# Nanobody design against a bacterial HicB family protein

Target, a bacterial HicB family protein: MKTSDRYLKIVEWSEEDQCYVGTCPGLMLGGIHGDEEAKVYRELCQVVEEWIDIYEQDGEPLPEATAGREYSGKFVVRVGQDLHKALAIGAMRHGESLNEHCVHLLREERARYGENKRAQRISGRARPSRKR

Starting nanobody, numbered sequentially rather than by an antibody scheme: QVQLQESGGGLEQPGGSLRLSCATSGVLYRLKDLGWYRQAPGKQRELVATFKRGGRIDYADFVEGRFTISRDNAKNTVYLQMNGLRPEDTAVYYCHALIYDPSRRKDEDYWGQGTQVTVSS

All structures and binding outcomes here were computed, and none was measured.

## 1. R30L/G55D

R30L/G55D was favored by the calculation over the starting sequence. In CDR1, Arg30 had rested against the target's Glu50 and formed a salt bridge with it. Leu30 gave up the charge pair but lay against both Glu50 and Trp51, a sensible place for a hydrophobic side chain. In CDR2, Gly55 had made no lasting contact, whereas Asp55 met the target's Gly26 and hydrogen-bonded to its backbone. Either swap could have supplied the gain, and the pair became the parent sequence.

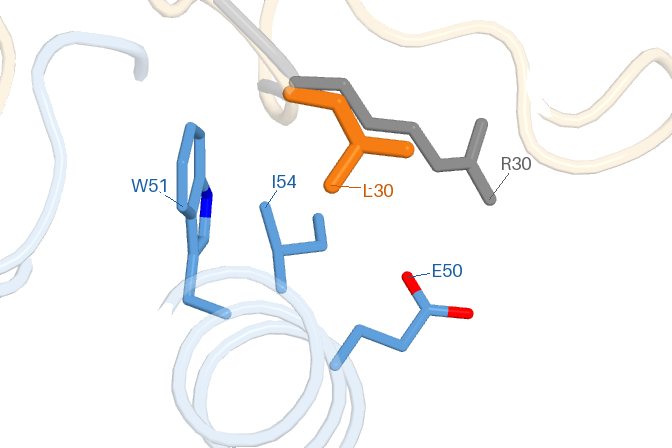
R30L beside the target's Glu50, Trp51 and Ile54, with the old side chain in gray, the new one in orange and target residues in blue. The close-ups each come from a single predicted structure, whose polar contacts are dashed; the description keeps to bonds found in a majority of the models.

## 2. Y29T/R53E/R56Y

With Y29T/R53E/R56Y, the nanobody was far less likely to bind, by the model. No reliable pose emerged, so only the old contacts offered clues. Tyr29 in CDR1 had covered the target's Ile32 and Val47. In CDR2, Arg53 had lain along the target's Trp51 and Tyr55 and paired with Asp58, while Arg56 had paired with Glu60. Removing two positive charges and adding a negative one probably suited this acidic patch poorly, though the smaller residue at 29 may also have mattered. The parent was kept.

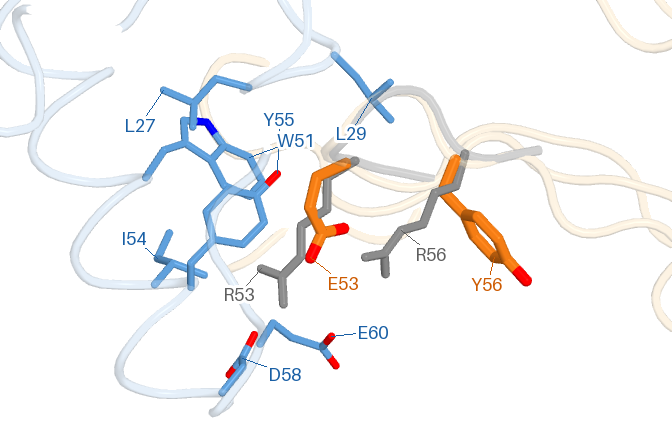
R53E and R56Y near the target's Trp51, Tyr55, Asp58 and Glu60.

## 3. D33G/D55G

D33G/D55G came out behind the parent sequence in the prediction and was dropped. Position 33 in CDR1 only grazed the target's Leu29, whether as aspartate or glycine. Returning position 55 to glycine removed the hydrogen bond to the target's Gly26 and most of the contact there. That loss, or the flexibility of two added glycines, could have explained the decline.

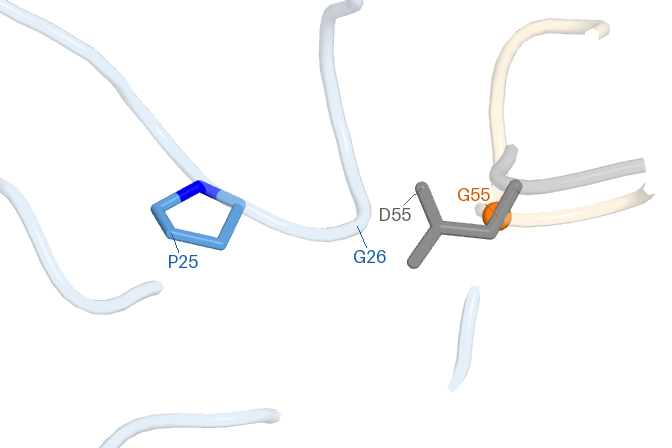
D55G beside the target's Pro25 and Gly26.

## 4. Y29V/K32Y/L34R

The calculation strongly disfavored Y29V/K32Y/L34R, three swaps in CDR1, and could not place the candidate with confidence. Valine offered less surface than Tyr29 for the target's Ile32 and Val47. Tyrosine could not reproduce the salt bridge from Lys32 to the target's Asp58. Leu34 had only brushed the target's Leu29 and may have served mainly in the nanobody's own fold, where arginine could be disruptive. These possibilities could not be separated, and the parent stayed.

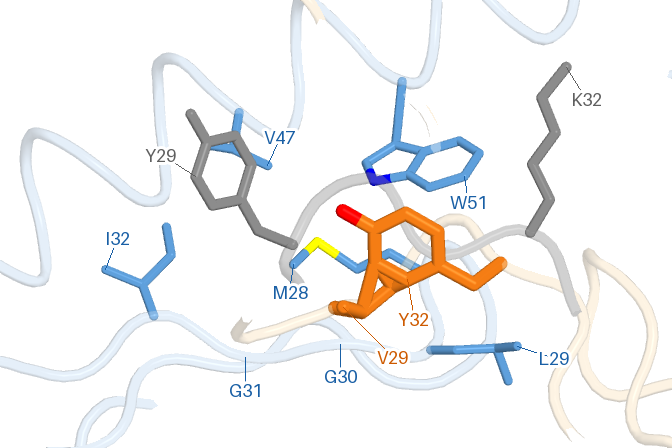
K32Y and Y29V, laid onto the parent's pose, near the target's Leu29, Ile32, Val47 and Trp51.

## 5. D33P

D33P alone came out far behind in the prediction and was discarded. The model gave it no dependable pose, although Asp33 had made only a glancing contact with the target's Leu29. Proline restricts the backbone and lacks an amide hydrogen, so it may have distorted the stretch that presented the neighboring Leu31 and Lys32 to the target.

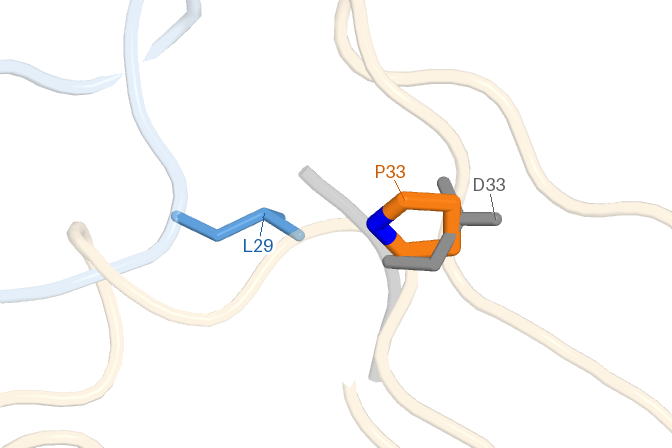
D33P, laid onto the parent's pose, beside the target's Leu29.

## 6. L28H/Y100D

L28H/Y100D made the candidate much less likely to bind, by the model. Both leucine and histidine at CDR1 position 28 just skimmed the target's Gly30. The clearer change was in CDR3, where Tyr100 had leaned on the target's Ile54 and Asp100 instead brought a negative charge close to the target's Asp58. The nanobody's Leu30 also lost contact with Trp51. Trading a hydrophobic contact for repulsion was the likelier cause, although neither swap was tried alone. Neither was kept.

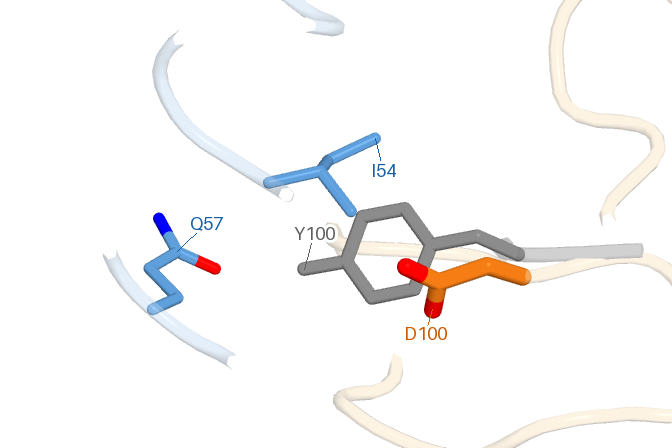
Y100D near the target's Ile54 and Gln57.

## 7. K32R

K32R was heavily disfavored by the calculation, despite preserving the charge. Lys32 in CDR1 had both lain against the target's Trp51 and formed a salt bridge with Asp58. Arg32 kept only the salt bridge, and over in CDR2, Asp55 lost its hold on the target's Gly26. Lysine's slim chain apparently let it serve the ring and the carboxylate at once, in a way the broader arginine could not. The parent retained lysine.

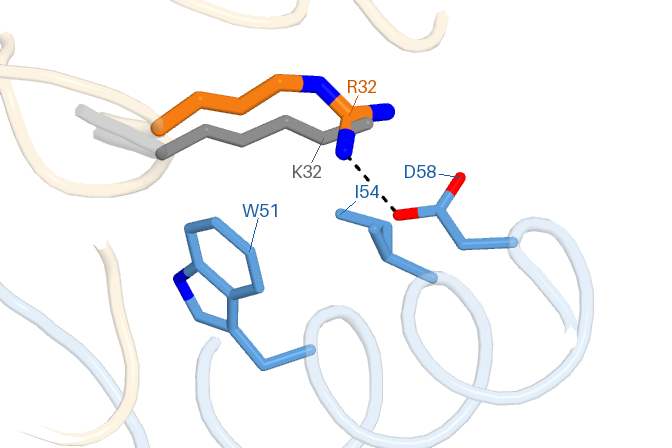
K32R beside the target's Trp51, Ile54 and Asp58.

## 8. K52R/R53Y/P102R

K52R/R53Y/P102R came out ahead in the prediction. In CDR2, Tyr53 kept the old arginine's contacts with the target's Trp51, Tyr55 and Asp58 and also reached Glu60. A hydrogen bond to Asp58 replaced the salt bridge, and its backbone bonded to that of the target's Leu29. An aromatic ring with a hydroxyl plausibly suited this mix of aromatic and acidic neighbors.

In CDR3, Arg102 formed a salt bridge with the target's Glu50, where proline had made no stable contact. Position 52 lost its faint touch on Leu29. Elsewhere, the nanobody's Tyr29 reached the target's Gly31, Asp55 lost its hydrogen bond to Gly26, and framework Lys75 parted from the target's Glu16. No single swap could be credited, and all three entered the parent sequence.

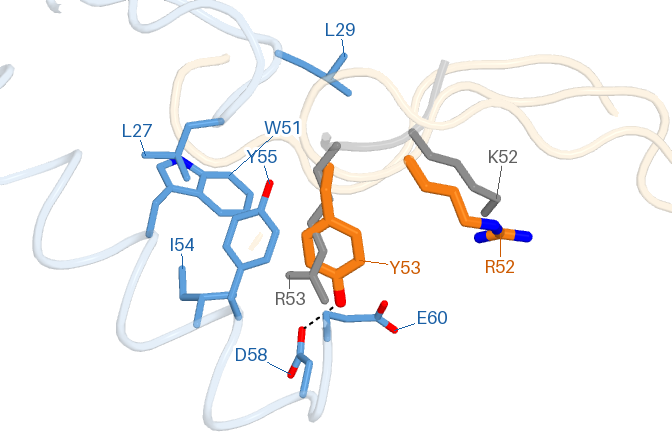
R53Y and K52R near the target's Leu29, Trp51, Tyr55, Asp58 and Glu60.

## 9. Y29N/L31R

The Y29N/L31R candidate was less likely to bind than the new parent, by the model. In CDR1, Asn29 still met the target's Ile32 and Val47 and kept the backbone hydrogen bond involving Trp51, but no longer reached Gly31. Leu31 had nestled against the target's Leu29, whereas Arg31 only skimmed Leu29, Gly30 and Trp51. The pose shifted, and the nanobody's Arg102 settled against Glu50. Polar side chains were probably a poor match for this largely nonpolar surface, and the pair was set aside.

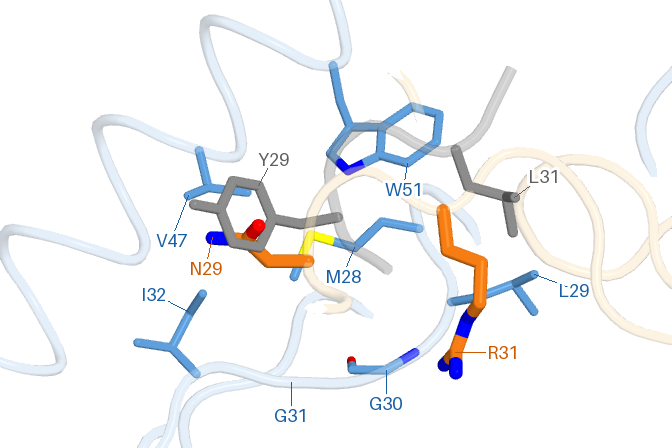
Y29N and L31R near the target's Leu29, Gly31, Ile32, Val47 and Trp51.

## 10. K32F/R102K

K32F/R102K was disfavored by the calculation, leaving the parent unchanged. Phe32 lay against the target's Trp51 and Ile54 but could not form the salt bridge to Asp58, while Lys102 preserved the one to Glu50. As the pose moved, the nanobody's Tyr100 lost Ile54 and Tyr29 lost Gly31, although Leu31 gained Gly30 and Lys75 touched Glu16. Together with K32R, this suggested that position 32 needed both the Trp51 contact and the positive charge.

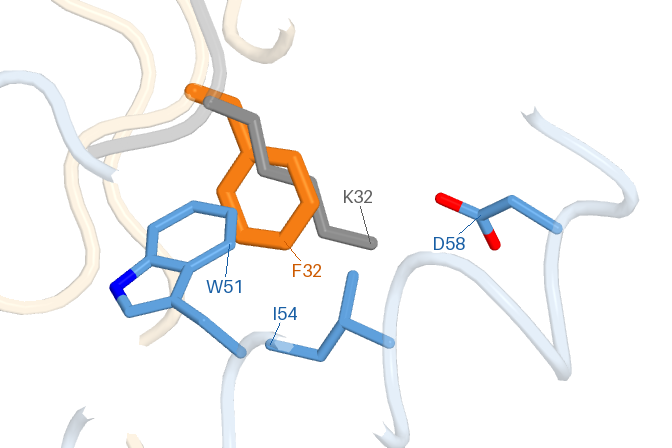
K32F beside the target's Trp51, Ile54 and Asp58.

## 11. L34A

L34A came out about level in the prediction and was not adopted. Like leucine, alanine at this CDR1 position only brushed the target's Leu29. The nanobody's Tyr29 lost its contact with the target's Gly31 at no evident cost. A large side chain at 34 therefore seemed unnecessary for the modelled interface.

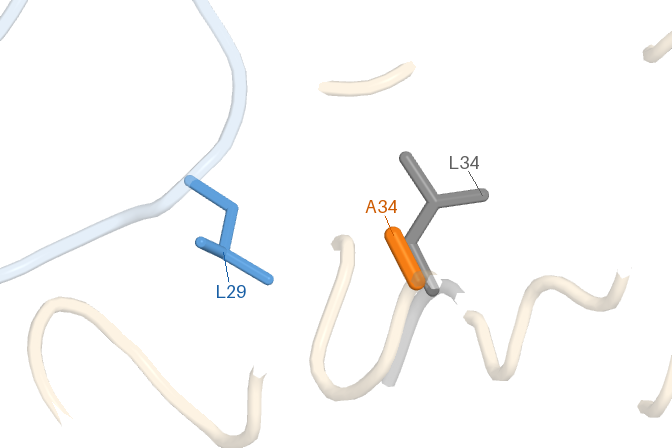
L34A near the target's Leu29.

## 12. Y53K/R102S

Y53K/R102S fell behind the parent sequence in the prediction and was not carried forward. Lys53 still lay on the target's Trp51 and Tyr55 and made salt bridges with Asp58 and Glu60, but lacked tyrosine's close fit against those acids and its backbone bond to Leu29. Ser102 scarcely reached the target's Glu50, so that salt bridge disappeared. Renewed contacts from the nanobody's Leu30, Asp55 and Lys75 to Glu50, Gly26 and Glu16, respectively, did not compensate. Either swap could have been responsible.

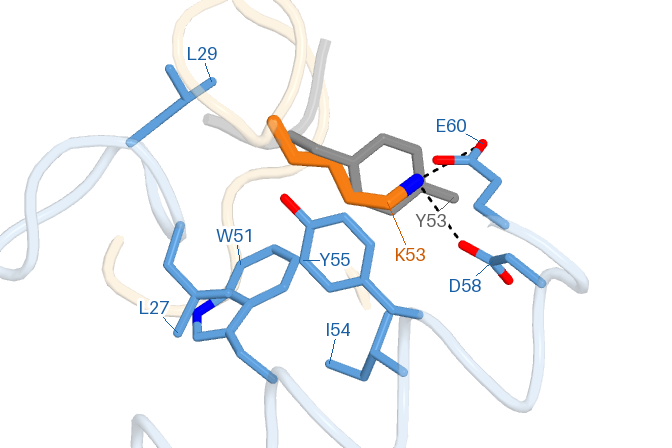
Y53K near the target's Leu29, Trp51, Tyr55, Asp58 and Glu60.

## 13. R102Q

R102Q was about as likely to bind as the parent, by the model. Gln102 replaced the salt bridge to the target's Glu50 with a hydrogen bond. The nanobody's Lys75 regained its salt bridge with Glu16, while Tyr29 lost Gly31. A neutral side chain long enough to reach Glu50 apparently sufficed, but with no gain, Arg102 stayed.

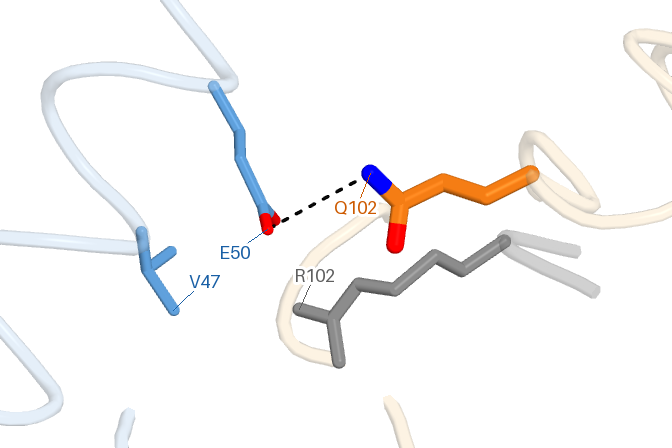
R102Q beside the target's Val47 and Glu50.

## 14. D33A

D33A was favored by the calculation and joined the parent sequence. The contacts did not explain why: alanine grazed the target's Leu29 just as aspartate had, and the nanobody's Tyr29 lost Gly31. Removing a negative charge near an acidic target may have helped. Alanine would also have done so without glycine's flexibility or proline's constraint, which was consistent with the earlier swaps here.

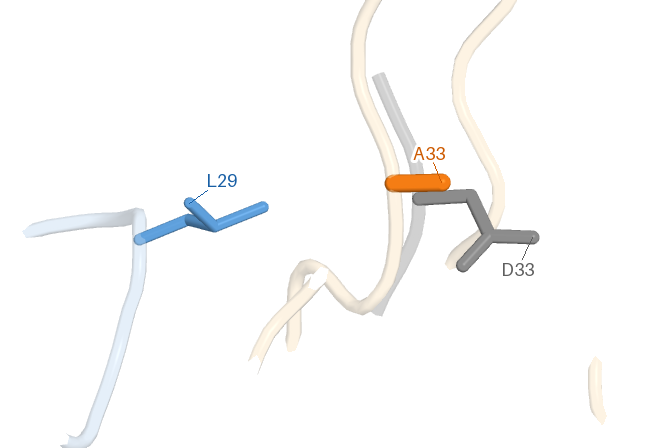
D33A near the target's Leu29.

## 15. I99L/E108D

The calculation neither favored nor disfavored I99L/E108D to any clear degree. These CDR3 positions had no sustained contact with the target before or after, and both swaps preserved the side chain's general chemistry. The parent was retained.

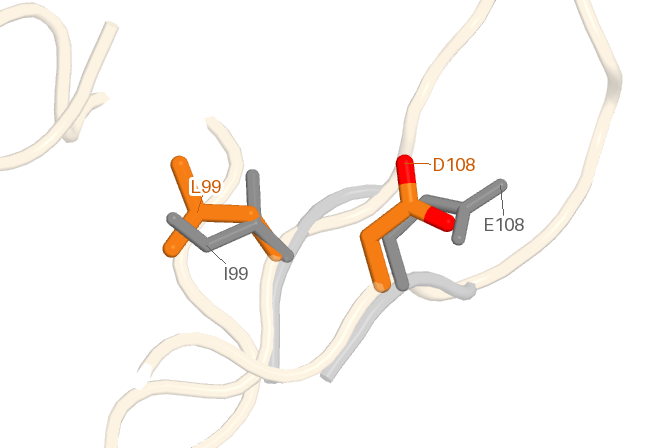
I99L and E108D, with no target residue close enough to be drawn.

## 16. D101N/K106T

D101N/K106T came out roughly even with the parent in the prediction and was not kept. The swaps removed one negative and one positive charge from CDR3, leaving the net charge unchanged. Neither position engaged the target steadily in either form, which probably explained the indifference.

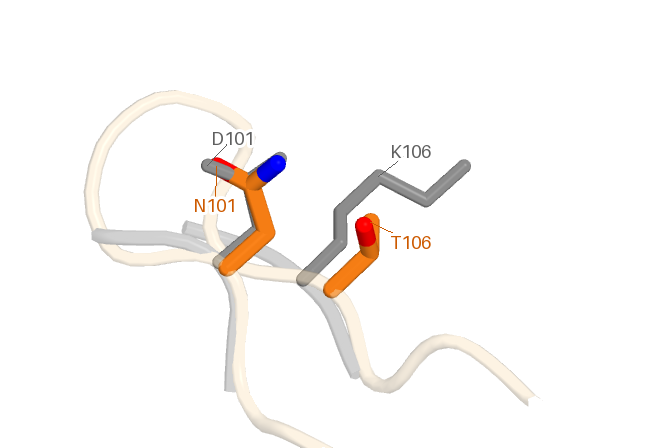
D101N and K106T, with no target residue close enough to be drawn.

## The resulting design

The best design was candidate 14, carrying R30L/D33A/K52R/R53Y/G55D/P102R. It came out far ahead of the starting nanobody in the prediction, with a confidently modelled interface.

Its sequence: QVQLQESGGGLEQPGGSLRLSCATSGVLYLLKALGWYRQAPGKQRELVATFRYGDRIDYADFVEGRFTISRDNAKNTVYLQMNGLRPEDTAVYYCHALIYDRSRRKDEDYWGQGTQVTVSS

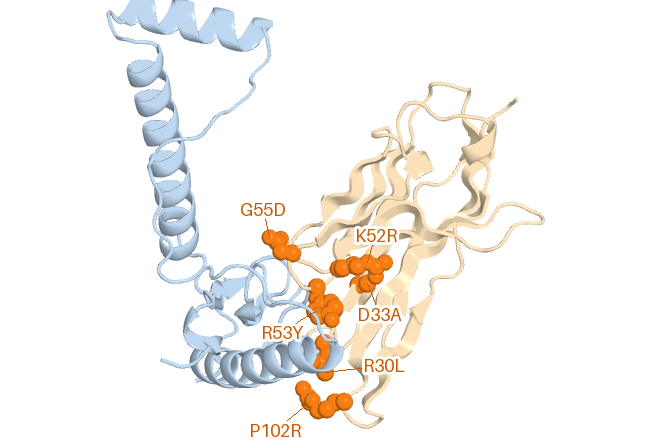
The whole complex, with the target in pale blue, the nanobody in pale orange and side chains that differ from the start as orange spheres.

## What the predictions favored on this target

The predictions favored a binder that covered the nonpolar surface around the target's Leu29, Ile32, Val47, Trp51 and Ile54 while offering positive charges or hydrogen-bond donors to the nearby acids. The nanobody supplied that cover with Tyr29 on Ile32 and Val47, Leu31 and Phe51 on Leu29, and Tyr100 on Ile54. Lysine was preferred at 32, where it met both Trp51 and Asp58. The best design had tyrosine at 53, spanning the target's Trp51, Tyr55, Asp58 and Glu60.

Around this core, the nanobody's Arg56 and Lys75 paired with the target's Glu60 and Glu16, and Leu30 rested on Glu50, which either arginine or glutamine at 102 could also engage. The nanobody's Gly54, Asp55 and Arg71 added hydrogen bonds involving the backbone at the target's Tyr55, Gly26 and Leu29. Alanine was favored at 33 and tolerated at 34.

The clearest things to avoid were proline at 33 and arginine at 32, each strongly disfavored on its own. Candidates with combined swaps also argued, less directly, against acidic residues at 53 or 100, smaller side chains at 29, a charge at 31 and the loss of the charge at 32.